The target is a nucleotidyl transferase AbiEii/AbiGii toxin family protein from Segatella.

Target sequence: MLLPDIPSVNIQAYSLETVVAEKFHTMIDRDVLNSRMKDFFDCYQLLTKRDLSDDTLYDAIKATFDNRGLTYNPELQLFTESFATDAARIVRWKAFLKKIQWKEALDFKTVMEVIKERLQPMAERYWGK

Starting nanobody (VHH), numbered sequentially along the chain: ELQLVESGGGLVQAGGSLTVSCAASGRTFSIRTLGWSRQAPGKERELVAVIRFDGSTNYADTVKGRFTISRDNAKNTLYLQMNSLKPEDTAMYYCAAGRPGGDKFLYWGQGTQVTVSG

Predicted structure:
Amino acid sequence: MLLPDIPSVNIQAYSLETVVAEKFHTMIDRDVLNSRMKDFFDCYQLLTKRDLSDDTLYDAIKATFDNRGLTYNPELQLFTESFATDAARIVRWKAFLKKIQWKEALDFKTVMEVIKERLQPMAERYWGK
Amino acid sequence: ELQLVESGGGLVQAGGSLTVSCAASGRTFSIRTLGWSRQAPGKERELVAVIRFDGSTNYADTVKGRFTISRDNAKNTLYLQMNSLKPEDTAMYYCAAGRPGGDKFLYWGQGTQVTVSG
């Protein structure tokens, strides 16, 4: 058998949906300890600037969560108001936008509203809630 | 969280004009696809007009050339200008919105009645 390993056949091409799914997994896994502001920014940009259908996005999320073995965390803070309005996190967010020289107004609360509204239902679907 | 409230419906004579409005809550109006649907008694709800967050529009053939959808992101308001109204335009008109960047309408207002007589 000549195909025990086929890395040259990239059937799982790194799709934009998979990029969102990987960043979303990291957000859940690290929760309040996540200081990677770029992940929130990239996820927001992909969700609002690209045509990512909910069905295809869910498939990527399910595949990513299955592969990573993500378990339900009933203490998850990611989607809470306190997460989105935390003063230290907002300071880091503003510093990140300045570092990348972002010209438009984009507050962290808006970013988290988008992430919550698009992705929280998919996480709930995954966990059967 | 997203609330949509239509207004501006009423009674109008055939050939007349009417503008209906939809006020939306929240900070993410500008990144949502929005639309108008209508439902006449005994009929299925029909999508009438769509405006995407990039400003592109699409219309049902039955209203093309007579209806204009527009949005004012500063006021969180969606509009439907209806000209050359016909009795068959009589329906409850519903404002619709998708999730931010999403591909489906999931939020609906309570509707505003438009009645075209004559």

All structures and binding effects described here are computed predictions, not measurements.

## Step 1: Positions 28 and 52

The starting design is the first parent. It receives alanine in place of Thr28 in CDR1 and phenylalanine in place of Arg52 in CDR2. Thr28 grazes the target's Thr110, Glu113 and Val114, while Arg52 has no consistent partner.

On assessment, the binder is predicted to fall far below the parent. No reliable bound structure emerges, and the sparse original contacts do not show which change is responsible. Neither is kept.

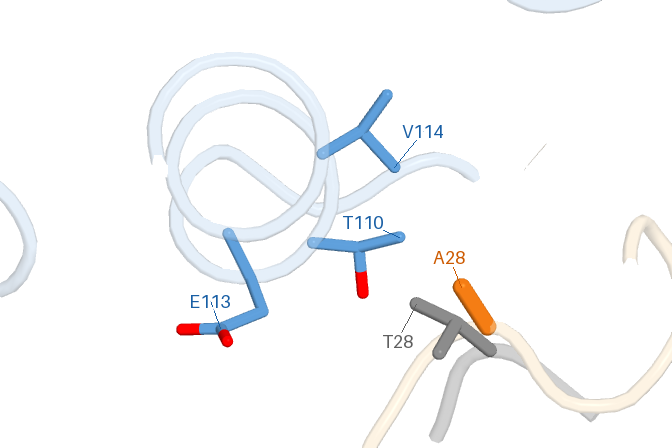
Alanine in place of Thr28, with the old side chain gray, the new one orange and the target's Thr110, Glu113 and Val114 blue. The close-ups each come from a single predicted structure, whose polar contacts are dashed; the text follows the consensus of the predictions, so the two can differ.

## Step 2: Position 102

The change is serine in place of Gly102, a CDR3 residue that only brushes the target's Arg118.

The expectation is that serine weakens binding, so the parent stands. Ser102 makes no more of Arg118 than glycine does, and the binder's Asp103 now lies near the like-charged target residue Asp51. The loop may be giving up flexibility for no useful contact in return.

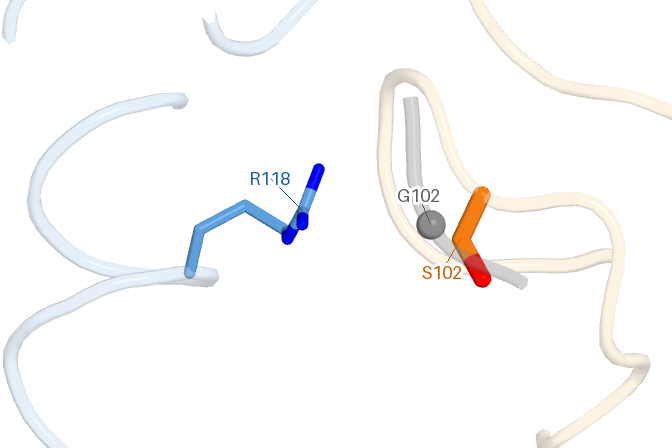
Serine in place of Gly102, beside the target's Arg118.

## Step 3: Positions 99 and 107

CDR3 takes tyrosine in place of Arg99 and glycine in place of Tyr107. Arg99 forms a salt bridge with the target's Asp54 and rests against its Glu117 and Arg118. Tyr107 lies against Glu117 and hydrogen-bonds to it.

The upshot for this variant is far worse predicted binding, with no dependable placement on the target. Disturbing two partners of Glu117 at once is a plausible cause, although their shares cannot be separated. The parent is retained.

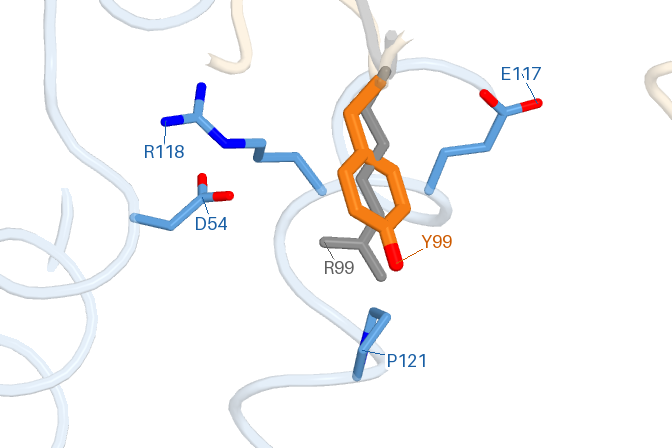
Tyrosine in place of Arg99, with the target's Asp54, Glu117, Arg118 and Pro121.

## Step 4: Positions 102 and 106

Serine in place of Gly102 is now paired with aspartate in place of Leu106, also in CDR3. Gly102 skims the target's Arg118, and Leu106 makes no lasting contact.

When assessed, the binder is predicted to outperform the parent, and both changes carry forward. Ser102 hydrogen-bonds to the target's Asp54 and packs against its Arg118. The binder's Lys104 also settles against Asp54, although Arg99 loses its salt bridge there and Asp106 brings a like charge close. Since serine alone is unfavorable, the change at 106 may shift the loop so that the hydroxyl finds a partner.

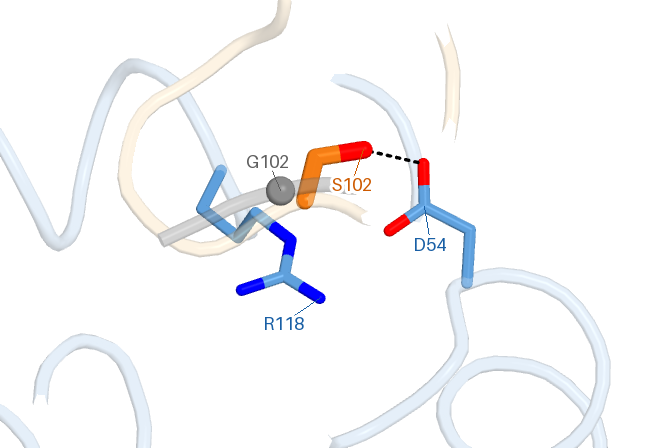
Serine in place of Gly102, with the target's Asp54 and Arg118.

## Step 5: Position 100

This step puts tryptophan in place of Pro100 in CDR3. The proline sits against Val114 and Glu117 on a target helix, and its backbone hydrogen-bonds to Arg118 there.

The prediction is that tryptophan greatly weakens binding, and proline stays. The variant yields no trustworthy complex. A compact ring that restrains the backbone probably fits this helix in a way that a bulky indole cannot.

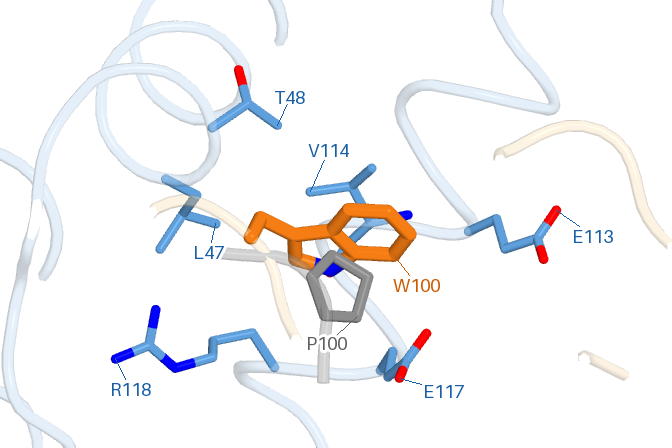
Tryptophan in place of Pro100, among target residues including Val114, Glu117 and Arg118.

## Step 6: Position 31

CDR1 receives serine in place of Ile31, which in this parent lightly touches the target's Tyr44, Thr48 and Val114.

For this variant, the result is about the same predicted binding, and the change is not adopted. Ser31 packs against Thr48, the binder's Phe53 meets the target's Arg50, and the binder's Gly101 forms a backbone-to-backbone hydrogen bond with the target's Leu47. Additional modelled contacts need not amount to a better design.

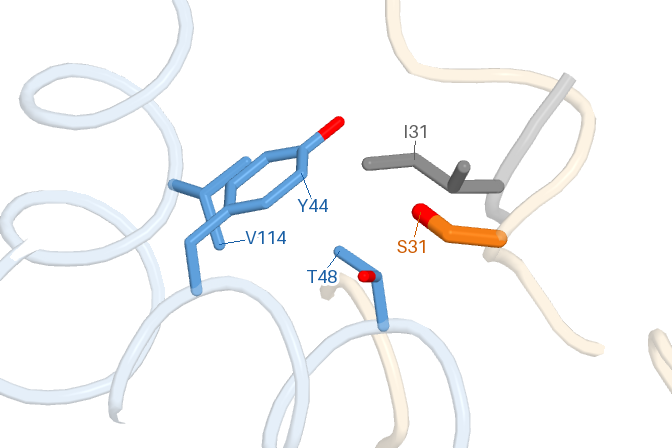
Serine in place of Ile31, near the target's Tyr44, Thr48 and Val114.

## Step 7: Positions 27 and 100

Glutamate in place of Arg27 in CDR1 accompanies tryptophan in place of Pro100. Arg27 forms salt bridges with the target's Asp107 and Glu113, close to its like-charged Lys109. Pro100 contacts the target's Val114, Glu117 and Arg118.

Assessment puts the binder's predicted performance far below the parent's, with no credible binding arrangement, and both changes are dropped. Glutamate could repel the two acidic partners, but tryptophan alone already gives a large loss, so little is learned about position 27.

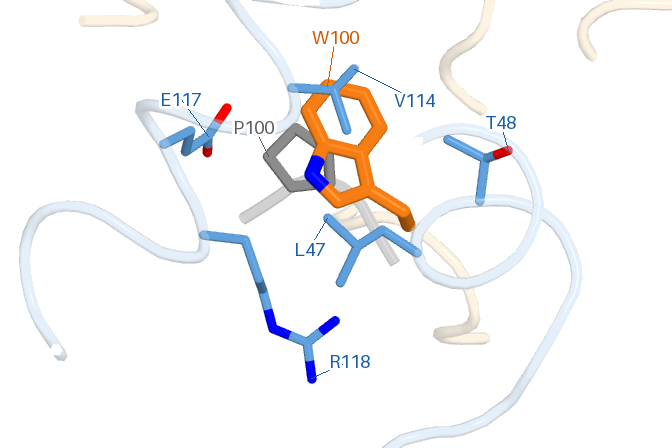
Tryptophan in place of Pro100, with the target's Leu47, Thr48, Val114, Glu117 and Arg118.

## Step 8: Position 33

The change is asparagine in place of Thr33, a CDR1 residue with no persistent target contact.

The expectation is that asparagine strengthens binding, and the variant becomes the parent. Asn33 has no regular partner either, so the contacts do not explain the gain. An indirect effect on loop shape is one possibility.

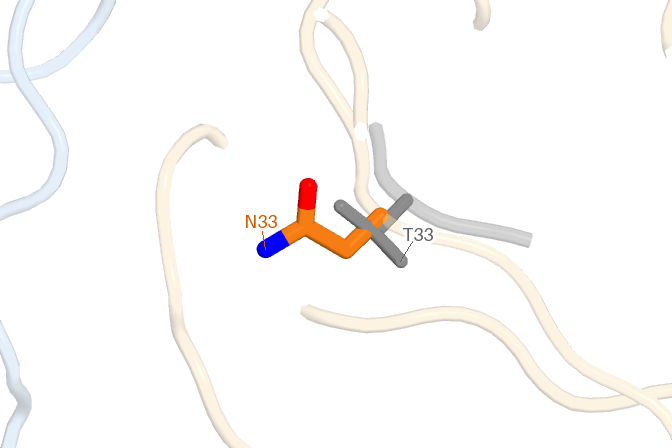
Asparagine in place of Thr33, with no target residue near enough to be drawn.

## Step 9: Position 101

CDR3 takes alanine in place of Gly101, whose backbone hydrogen-bonds to the target's Arg118.

The upshot is that this variant is predicted to bind worse, so glycine remains. Ala101 merely grazes the target's Leu47, Thr48 and Arg118, and the hydrogen bond is absent. The methyl group may displace the backbone, a cost apparently not repaid by new packing of the binder's Thr28 and Arg99 against the target's Glu113 and Pro121, respectively.

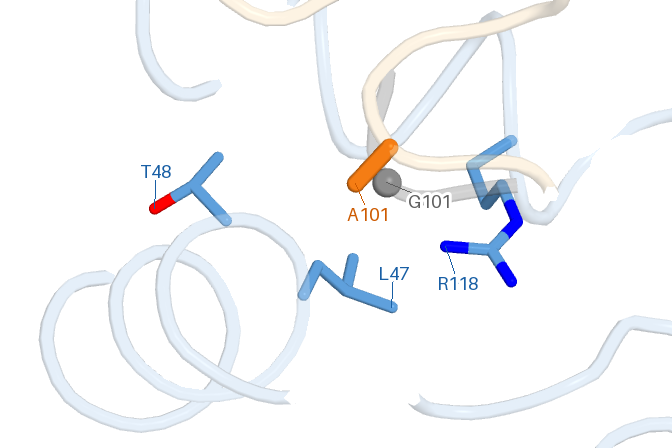
Alanine in place of Gly101, near the target's Leu47, Thr48 and Arg118.

## Step 10: Position 100

Here the binder has tyrosine in place of Pro100, the residue that lies against the target's Val114 and Glu117 and offers its backbone to Arg118.

On assessment, the binder is predicted to underperform the parent by a wide margin and is set aside. Its position on the target is unresolved. As with tryptophan, aromatic bulk, the loss of proline's backbone restraint, or both may be responsible.

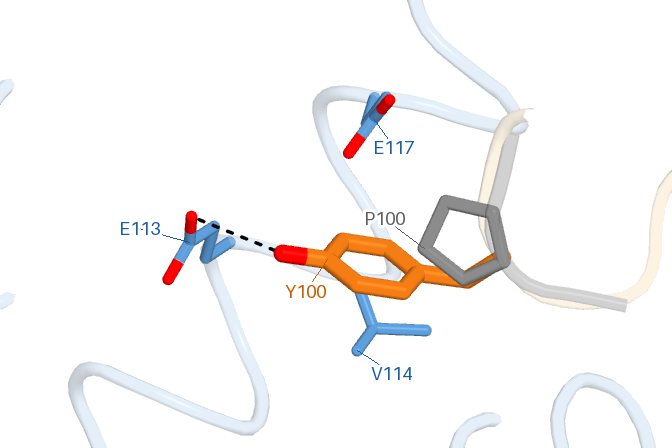
Tyrosine in place of Pro100, with the target's Glu113, Val114 and Glu117.

## Step 11: Positions 52 and 102

This step combines histidine in place of Arg52 with glutamate in place of Ser102. In the current parent, Arg52 forms a salt bridge with the target's Asp51. Ser102 hydrogen-bonds to the target's Asp54 and leans on its Arg118.

The prediction is that the pair sharply weakens binding, and neither is kept. No reliable complex is obtained. Removing a positive charge and adding a negative one probably suits this acidic stretch poorly, though neither change is tested alone.

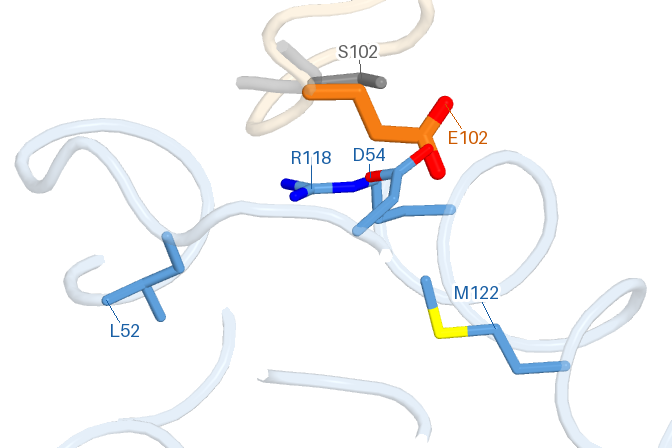
Glutamate in place of Ser102, overlaid on the parent's pose with the target's Leu52, Asp54, Arg118 and Met122.

## Step 12: Position 31

The change is leucine in place of Ile31, which in this parent packs against Thr48 on a target helix.

For the leucine variant, the result is better predicted binding, and it becomes the parent. Leu31 rests on the same threonine, so no new partner accounts for the gain. Branching one carbon farther from the backbone may allow a more comfortable fit.

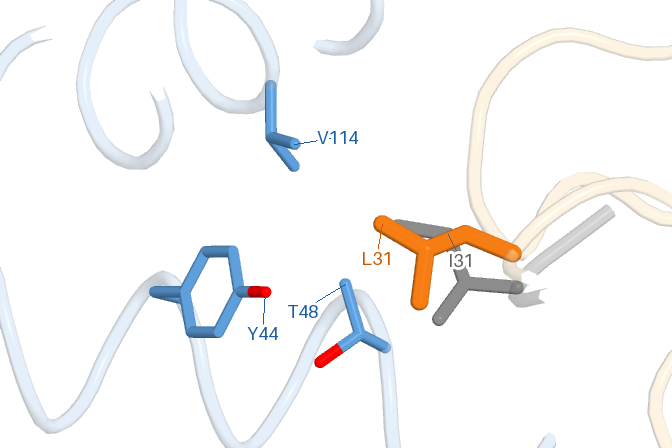
Leucine in place of Ile31, with the target's Tyr44, Thr48 and Val114.

## Step 13: Positions 52 and 99

The binder receives leucine in place of Arg52 and tyrosine in place of Arg99. Arg52 has no stable partner in this parent. Arg99 lies along the target's Glu117 and Arg118 and hydrogen-bonds to the Glu117 backbone.

When assessed, the binder is predicted to fare far worse than the parent, which stands. No convincing bound structure is found. Tyr99 also features in the large loss of step 3, which casts suspicion on it, but each time it has a companion change.

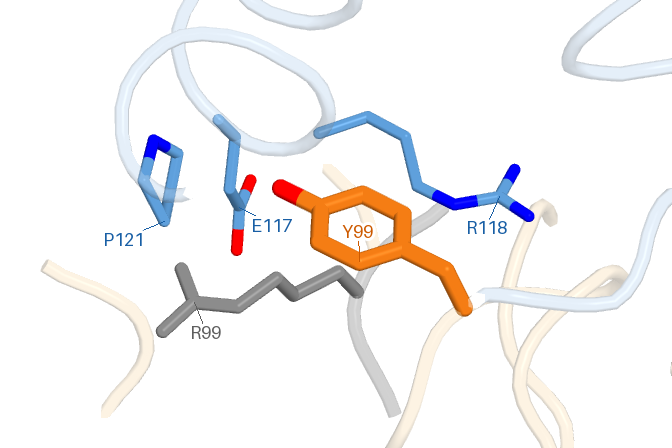
Tyrosine in place of Arg99, overlaid on the parent's pose with the target's Glu117, Arg118 and Pro121.

## Step 14: Positions 31 and 104

Isoleucine in place of Leu31 is paired with glutamate in place of Lys104 in CDR3. Leu31 contacts the target's Thr48, while Lys104 lies against the target's Asp54 and forms a salt bridge with its Asp55.

The expectation is that these changes greatly weaken binding, and both are discarded. Ile31 makes only glancing contacts, and Glu104 puts a negative charge beside Asp54. The binder's Ser102 loses its contacts, and Arg99 trades its hydrogen bond to the target's Glu117 for a salt bridge with Asp54. Charge repulsion probably adds to the cost of undoing step 12.

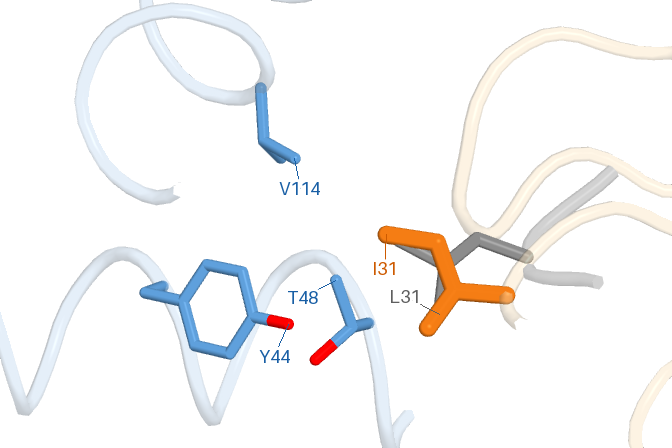
Isoleucine in place of Leu31, near the target's Tyr44, Thr48 and Val114.

## Step 15: Positions 27 and 54

This step puts lysine in place of Arg27 and leucine in place of the binder's own Asp54, in CDR2. Arg27 bridges to the target's Asp107 and Glu113 but also presses against its like-charged Lys109. The binder's Asp54 has no regular contact.

The upshot for this variant is better predicted binding, and both changes carry forward. Lys27 only brushes the target's Asp107 and Thr110, and Leu54 its Lys49 and Asp51. The gain comes despite the lost salt bridges. Reduced repulsion near Lys109 or Asp51 could contribute, but neither change can be credited alone.

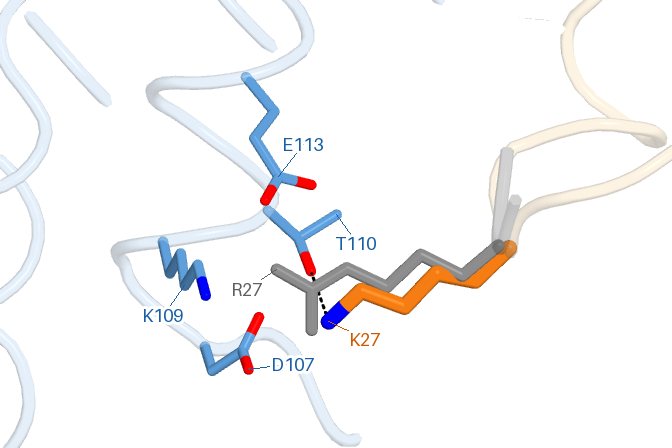
Lysine in place of Arg27, with the target's Asp107, Lys109, Thr110 and Glu113.

## Step 16: Position 53

CDR2 takes aspartate in place of Phe53, which rests against the target's Thr48.

On assessment, the binder is predicted to perform much like the parent, so phenylalanine stays. Asp53 scarcely reaches Thr48, which suggests that the aromatic packing here contributes little.

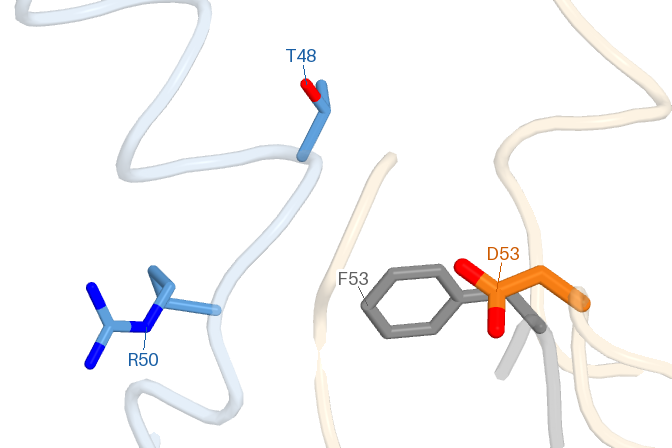
Aspartate in place of Phe53, beside the target's Thr48 and Arg50.

## Step 17: Positions 27 and 104

The changes are arginine in place of Lys27 and glutamate in place of Lys104. Lys27 skims the target's Asp107 and Thr110. Lys104 packs against the target's Asp54 and pairs with its Asp55.

The prediction is that together they severely weaken binding, and the parent is retained. The variant cannot be placed with confidence. Earlier parents accommodate Arg27, whereas both variants with Glu104 do very poorly, so reversing the charge beside two aspartates is the likelier main cause.

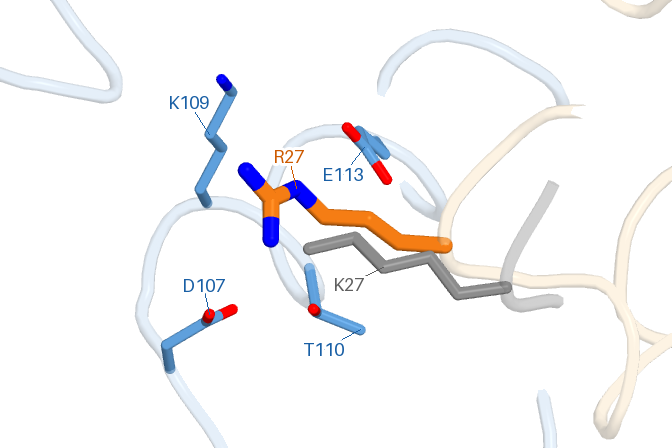
Arginine in place of Lys27, with the target's Asp107, Lys109, Thr110 and Glu113.

## Step 18: Position 99

The change is proline in place of Arg99, which lies against the target's Glu117 and hydrogen-bonds to its backbone.

For this variant, the result is far worse predicted binding, and arginine remains. No dependable complex emerges. Proline lacks arginine's reach and hydrogen-bond donors, and directly before Pro100 it may also distort CDR3.

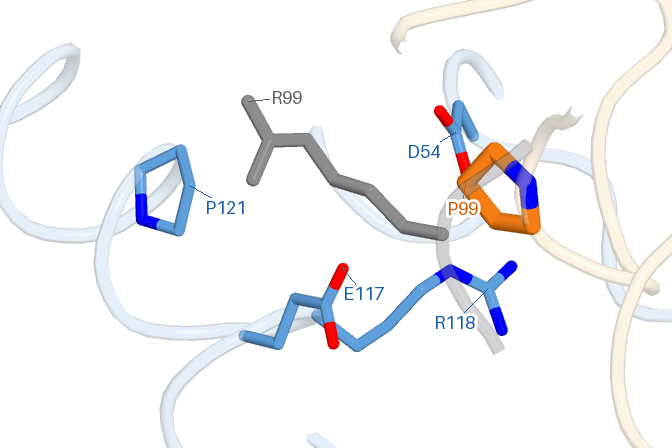
Proline in place of Arg99, overlaid on the parent's pose with the target's Asp54, Glu117, Arg118 and Pro121.

## The design and its interface

The best design of the series is the variant from step 15. It differs from the start by Lys27, Leu31, Asn33, Leu54, Ser102 and Asp106. Its predicted binding is far better than that of the start, and its interface is modelled with confidence.

Final sequence: ELQLVESGGGLVQAGGSLTVSCAASGKTFSLRNLGWSRQAPGKERELVAVIRFLGSTNYADTVKGRFTISRDNAKNTLYLQMNSLKPEDTAMYYCAAGRPGSDKFDYWGQGTQVTVSG

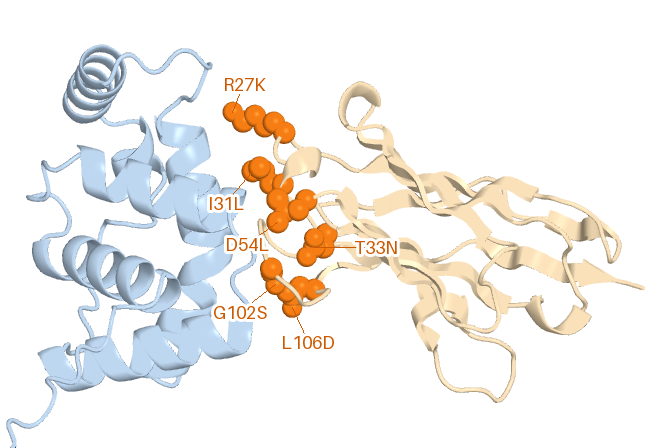
The whole final complex, with the target pale blue, the binder pale orange and the side chains that differ from the start as orange spheres.

The predictions favor a binder whose CDR3 spans two patches of the target: the helix bearing Val114, Glu117 and Arg118, and the acidic pair Asp54 and Asp55. Against the helix, they favor a long hydrogen-bond donor, arginine, at 99, a compact proline at 100 and glycine at 101. The binder's Arg32 and Tyr107 add a salt bridge and a hydrogen bond to Glu117, although neither is varied alone. At the acidic pair, the preference is for a positive lysine at 104 and a small hydroxyl at 102, with that serine helping only in the company of Asp106.

Outside CDR3, leucine is preferred at 31, against the target's Thr48, and asparagine at 33 for reasons the contacts do not reveal. Lys27 and Leu54 are favored as a pair, while position 53 accepts either phenylalanine or aspartate.

The predictions argue against aromatic residues at 100, proline at 99 and even a methyl group at 101. Less certainly, because these appear only in paired changes, they also argue against tyrosine at 99 and against glutamate at 102 or 104, where it would face the target's aspartates.